Side-chain changes in a minibinder directed at a Capnocytophaga RelE/ParE protein

A methionine near the end of a helix marks the binding site on the target, a RelE/ParE family plasmid stabilization system protein from Capnocytophaga. It lies in a strip of nonpolar residues bordered by charged ones. The binder has 92 residues and faces this strip with its first two helices. Nothing here is measured experimentally: all structures and binding effects are computational predictions.

Target sequence: MGAKDDELRIVWMPKAQIQYLDALLFWMKKTFSRSYSDKIETEVEKIANLLKQTPRIGQKVYDIENTTEELRRVIVLHNFSIYYKIIEDKKEIRFIVFWDNRNDPDELDLN

Starting binder sequence: MTLEELVEKLIKIFRQFKNLGQDKRAYETAEVLAKFLVENDIELEEAASIIDYYAQNIKGEDAPEEKIEEYEKELIKLIEELYKEAEEEENQ

Here is the predicted structure of the unmutated complex.
């Protein structure tokens, strides 16, 4: 009971969850295997647990207009990024975007 | 990489897409699952039983509990339809 009140929880925004599942499915289809998609999932879980303890470990994202909240990024498996916000009054870490860094950067929408 | 692990992961992805209202992506997930089943020589009669059997091993963390049975029935129906389409194309 007390540990829940102090621990930040991970909340996947719909866009980030869709992008994450897309990545898992894409790599299962491309490789005819779950091996790499399992590696993605395992590393995301590790990062999520780390963020619950050390939420500001991700690099601040600069040059984001029209936002009053701090947006941060962590790298997963060298090839993916999780963009997230810390919402302290709700004790949440909100995953906003899950991004394959090999995708077209013009498609990245952080708003 | 066992067939069980592949099927369970795709069922979990299917449930999450359904729960997000992403019907096109859920259908694509069913297509991937069907391809894996066919590549592993699983017949139509076996496919539904295998999906139901392995779905029972999933803890239910991927969707609201009240929706899991509905999503499973939908997945099985899609798999059966996909198998029939593949069989018809092969026979023509």

(1) The first candidate combines K9F in helix 1 with Y27K in helix 2. Binder K9 touches target M28, R34 and S37 and forms salt bridges with D38 and E41, while Y27 has no steady target contact. With both changes, the binder is expected to bind about as tightly as the starting design, which remains the current lead. F9 rests against target L24, M28, R34, S37 and E41. This packing and two new salt bridges, from binder K12 and E28 to target E41 and K29, may offset the lost ones.

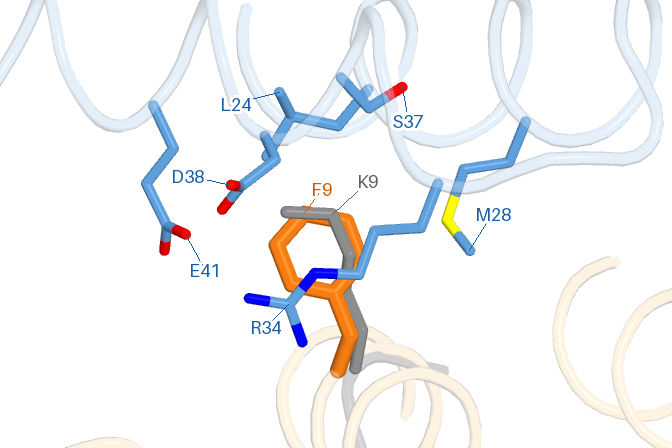
K9F beside target L24, M28, R34, S37, D38 and E41, with the old side chain gray, the new one orange and target residues blue. In every panel, a dashed line is a polar contact in that particular model; a bond that most other predictions lack is treated as absent in the text.

(2) K73A shortens a helix 4 lysine that makes no lasting contact with the target. With K73A introduced, predicted affinity holds roughly steady, and the lead is unchanged. The alanine is likewise outside the interface.

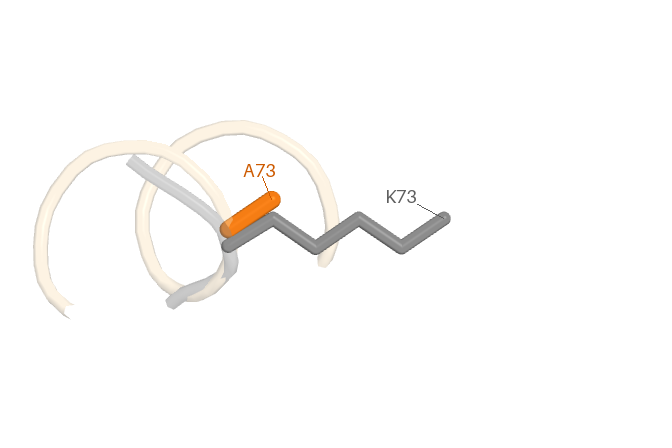
K73A, with no target residue near enough to draw.

(3) I13K replaces a helix 1 isoleucine that grazes target L21, L24 and M28. One would expect this variant to bind far more weakly than the current lead. It cannot be placed reliably on the target, probably because a charge is costly to bury among these nonpolar residues.

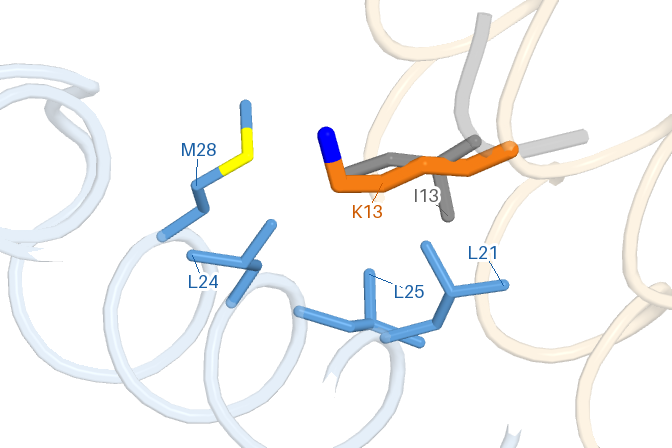
I13K with target L21, L24, L25 and M28.

(4) L20D alters a helix 1 leucine lying against target P14 and Q17. With L20D, the binder is expected to bind much less tightly. No dependable complex emerges, plausibly because the short, charged aspartate cannot provide leucine's nonpolar cover.

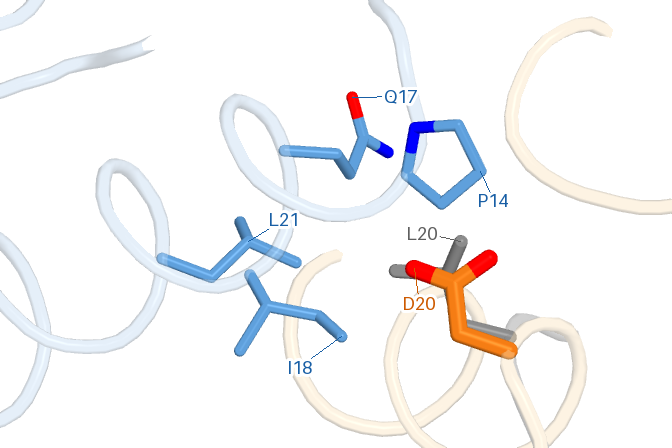
L20D with target P14, Q17, I18 and L21.

(5) E72K reverses the charge of a helix 4 residue with no steady target contact. With E72K introduced, computed affinity rises, and this candidate becomes the current lead. K72 does not engage the target either, and binder L6 loses its contact with target R34, so the contacts do not explain the gain.

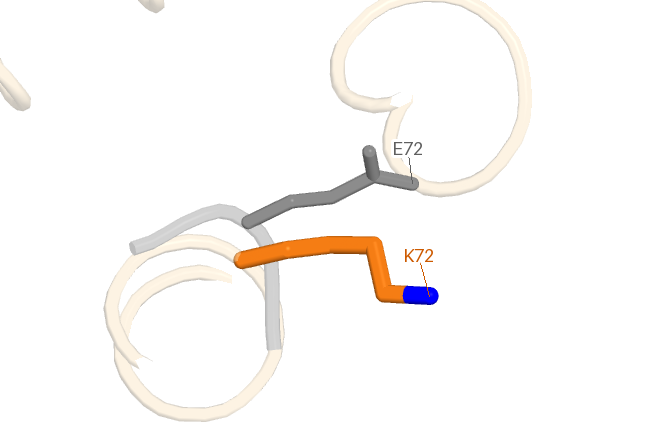
E72K, with no target residue near enough to draw.

(6) K9L is paired with K35V in helix 2. In the current lead, K9 touches target M28 and S37 and pairs with D38 and E41, while K35 leans on target F32. One would expect the double variant to bind more tightly, and both changes are carried forward. L9 sits against target M28 and R34, V35 only brushes F32, and binder M1 and L6 regain contact with target S35 and R34. Leucine may suit the methionine's surroundings better than lysine does, although neither change can be credited separately.

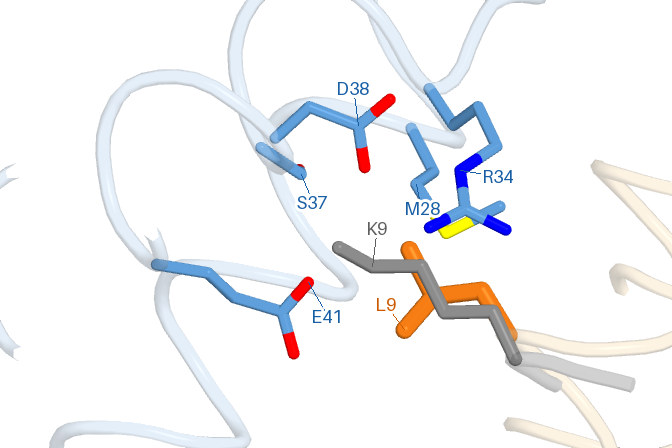
K9L with target M28, R34, S37, D38 and E41.

(7) Q22F changes the loop residue between helices 1 and 2 that contacts target I18. With Q22F, the binder is expected to bind far less tightly. Its position on the target becomes uncertain, perhaps because the turn accommodates a rigid ring poorly.

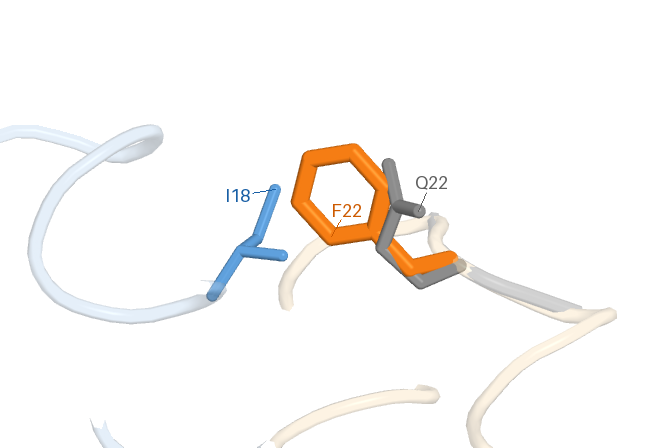
Q22F near target I18, with the variant laid onto the earlier design's pose.

(8) L6K and R25K come together. L6 in helix 1 touches target S33 and R34, while R25 in helix 2 lies on target I18 and forms a salt bridge with D22. With the pair introduced, predicted affinity falls sharply, and no convincing bound arrangement is found. A new positive charge near target R34 could be responsible, as could the loss of arginine's broad guanidinium group at D22.

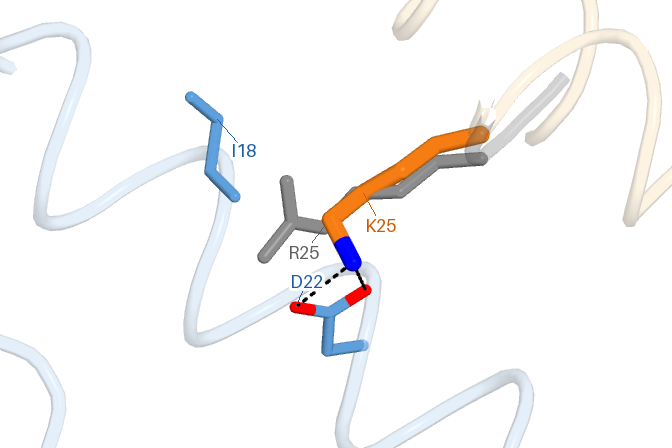
R25K with target I18 and D22.

(9) L9Q replaces the leucine that meets target M28 and R34. One would expect this variant to bind much more weakly than the current lead. Q9 still touches target M28 and hydrogen-bonds to S37 and E41, but leaves R34. Such bonds compete with water and apparently do not make up for leucine's nonpolar packing.

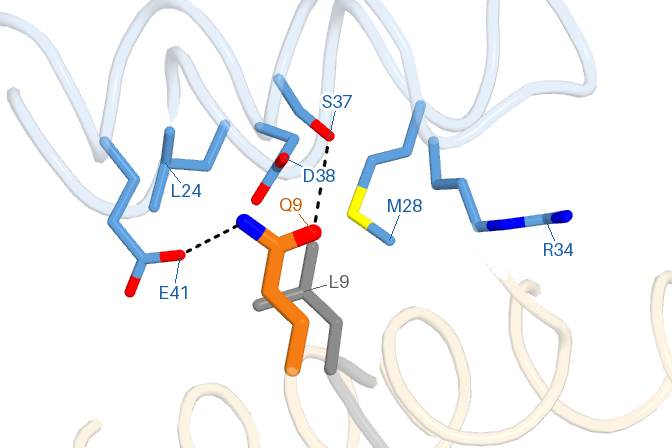
L9Q with target M28, R34, S37 and E41.

(10) L9F and Q22L alter the residue that touches target M28 and R34 and the loop residue that touches I18. With both, the binder is expected to bind far less tightly. F9 adds target S37 and E41, and L22 keeps I18. However, binder L6, F17 and L20 lose target S33, D22 and P14, respectively, which suggests a shift along helix 1 that either change could cause.

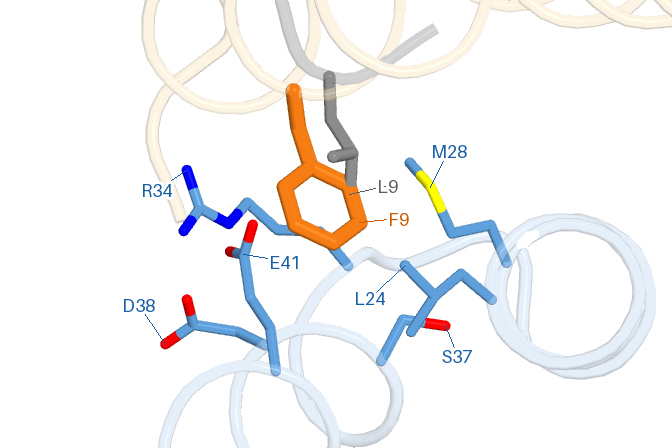
L9F with target M28, R34, S37 and E41.

(11) L6F enlarges the leucine beside target S33 and R34. With L6F introduced, modelled affinity rises, and this candidate becomes the current lead. F6 nestles against target M28, F32 and S33. Binder V35 now settles on F32, while binder M1 and F36 lose target S35 and M28. The ring probably helps by joining the target's methionine and phenylalanine in one hydrophobic cluster.

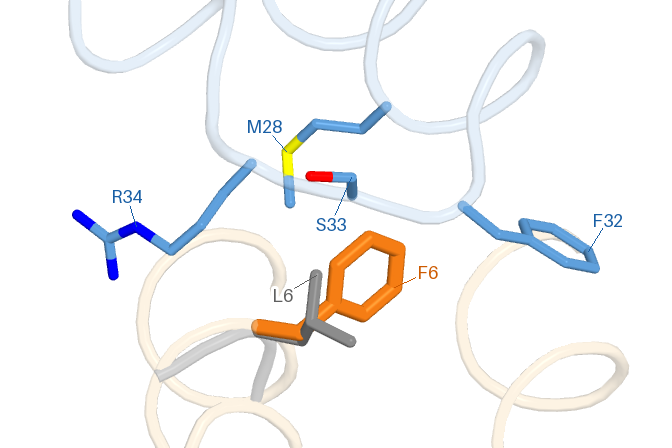
L6F with target M28, F32, S33 and R34.

(12) F6Q and Q16L both fall in helix 1. F6 contacts target M28, F32 and S33, while Q16 hydrogen-bonds to target Q17 and touches L21. One would expect this variant to bind far more weakly than the current lead. Q6 hydrogen-bonds to the backbone of target F32 and touches R34, while L16 retains only L21. Losing the aromatic packing, the bond to Q17, or both may account for the drop.

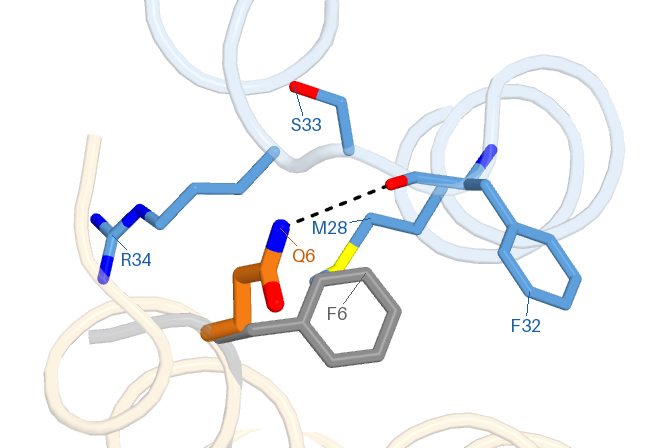
F6Q with target M28, F32, S33 and R34.

(13) F17W enlarges a helix 1 ring that, in the current lead, lies on target I18, L21 and D22. With F17W, the binder is expected to bind much less tightly. W17 keeps all three neighbors, but binder I13 loses target L24. The larger indole may wedge the helices apart.

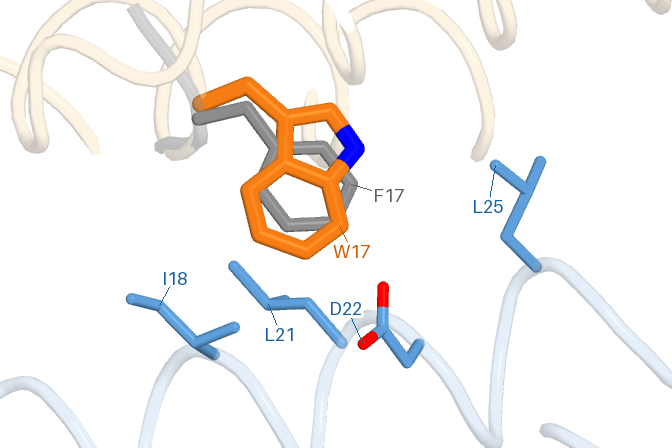
F17W with target I18, L21, D22 and L25.

(14) L9F, now alone, replaces the leucine against target M28 and R34. With this change introduced, predicted affinity falls steeply. F9 again reaches target S37 and E41, while binder I13 loses target L24 and binder F17 loses I18 and D22. The ring seems to unseat helix 1 relative to leucine. Candidate 1 made a different comparison, against lysine and alongside a second change.

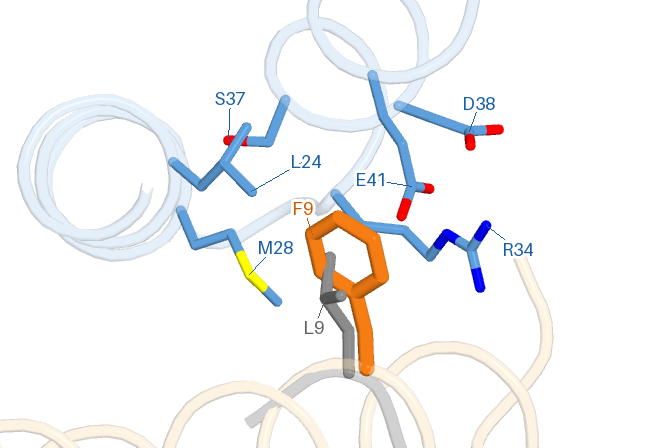
L9F with target L24, M28, R34, S37 and E41.

(15) K73E reverses the charge of the helix 4 lysine that lies outside the interface. One would expect this variant to bind about as tightly as the current lead, which is retained. E73 has no steady target contact either, consistent with the result for alanine.

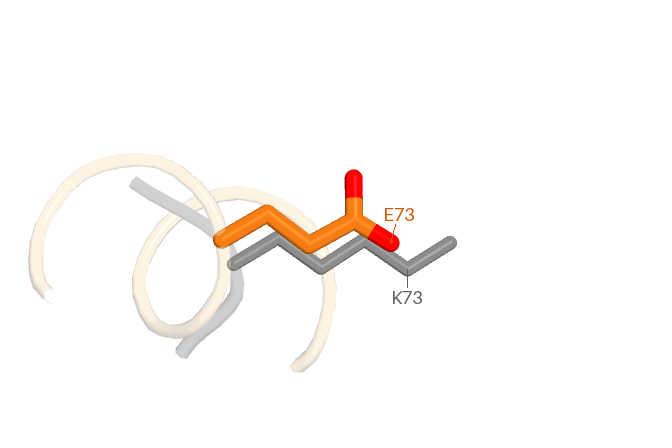
K73E, with no target residue near enough to draw.

(16) L20K replaces the leucine covering target P14 and Q17. With L20K, the binder is expected to bind far less tightly. K20 touches and hydrogen-bonds to Q17 but leaves P14, and binder F17 loses target I18. Nonpolar contact with the proline appears to matter more than the added bond.

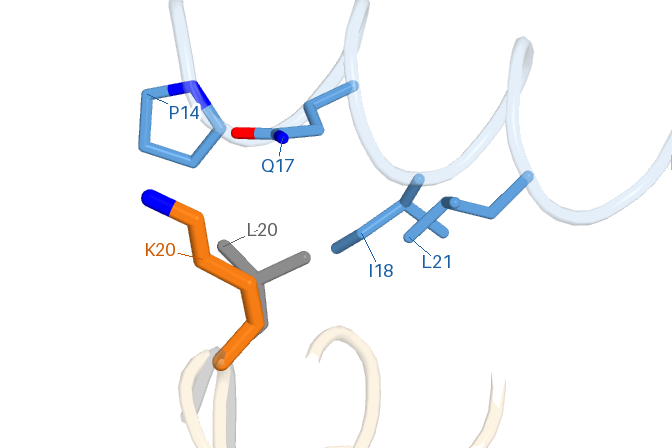
L20K with target P14, Q17, I18 and L21.

(17) L20S puts a small polar residue in place of the same leucine on target P14 and Q17. With L20S introduced, computed affinity falls sharply. S20 only hydrogen-bonds to Q17, and binder F17 again loses target I18, although binder K12 gains a salt bridge with target E41. Acidic, basic and neutral polar replacements all fare badly here, pointing to lost hydrophobic packing as the likely common cause.

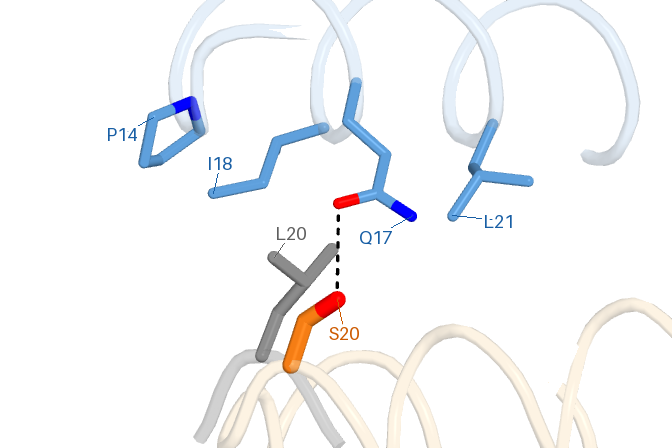
L20S with target P14, Q17, I18 and L21.

The best design overall is candidate 11, which carries L6F, K9L, K35V and E72K. Its interface is modelled with confidence, and it is predicted to bind far more tightly than the starting design.

Final binder sequence: MTLEEFVELLIKIFRQFKNLGQDKRAYETAEVLAVFLVENDIELEEAASIIDYYAQNIKGEDAPEEKIEEYKKELIKLIEELYKEAEEEENQ

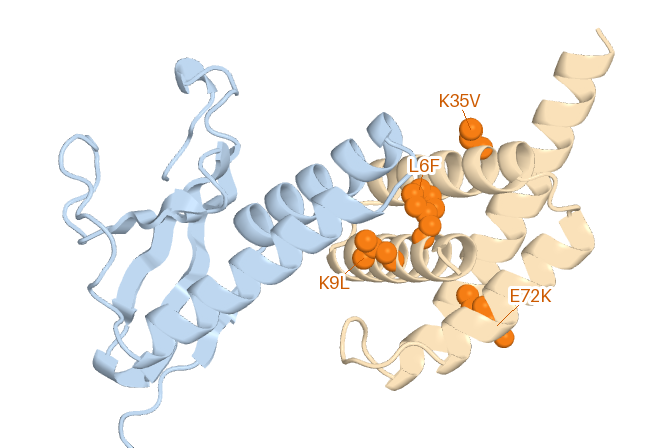
The final complex, with the target pale blue, the binder pale orange and side chains that differ from the start as orange spheres.

The predictions favor a binder whose first helix lays well-fitted nonpolar side chains along the target's strip. These are phenylalanine at position 6 against target M28 and F32, leucine at 9 against M28 and R34, isoleucine at 13 against L24, phenylalanine at 17 against I18 and L21, and leucine at 20 against P14. Helix 2 adds T29, V32 and V35 over target L25, K29 and F32.

At the edges, the favored design keeps binder Q22 on target I18, a hydrogen bond from Q16 to target Q17, and salt bridges from R25 and E28 to target D22 and K29, although these bonds are not tested individually. Outside the interface, lysine is favored over glutamate at binder position 72 for no evident reason, and position 73 tolerates either charge. The predictions argue against a charge at 13, polar residues at 20 and glutamine at 9, even where new hydrogen bonds form. They also disfavor extra bulk in the form of tryptophan at 17, phenylalanine at 22, or phenylalanine in place of leucine at 9.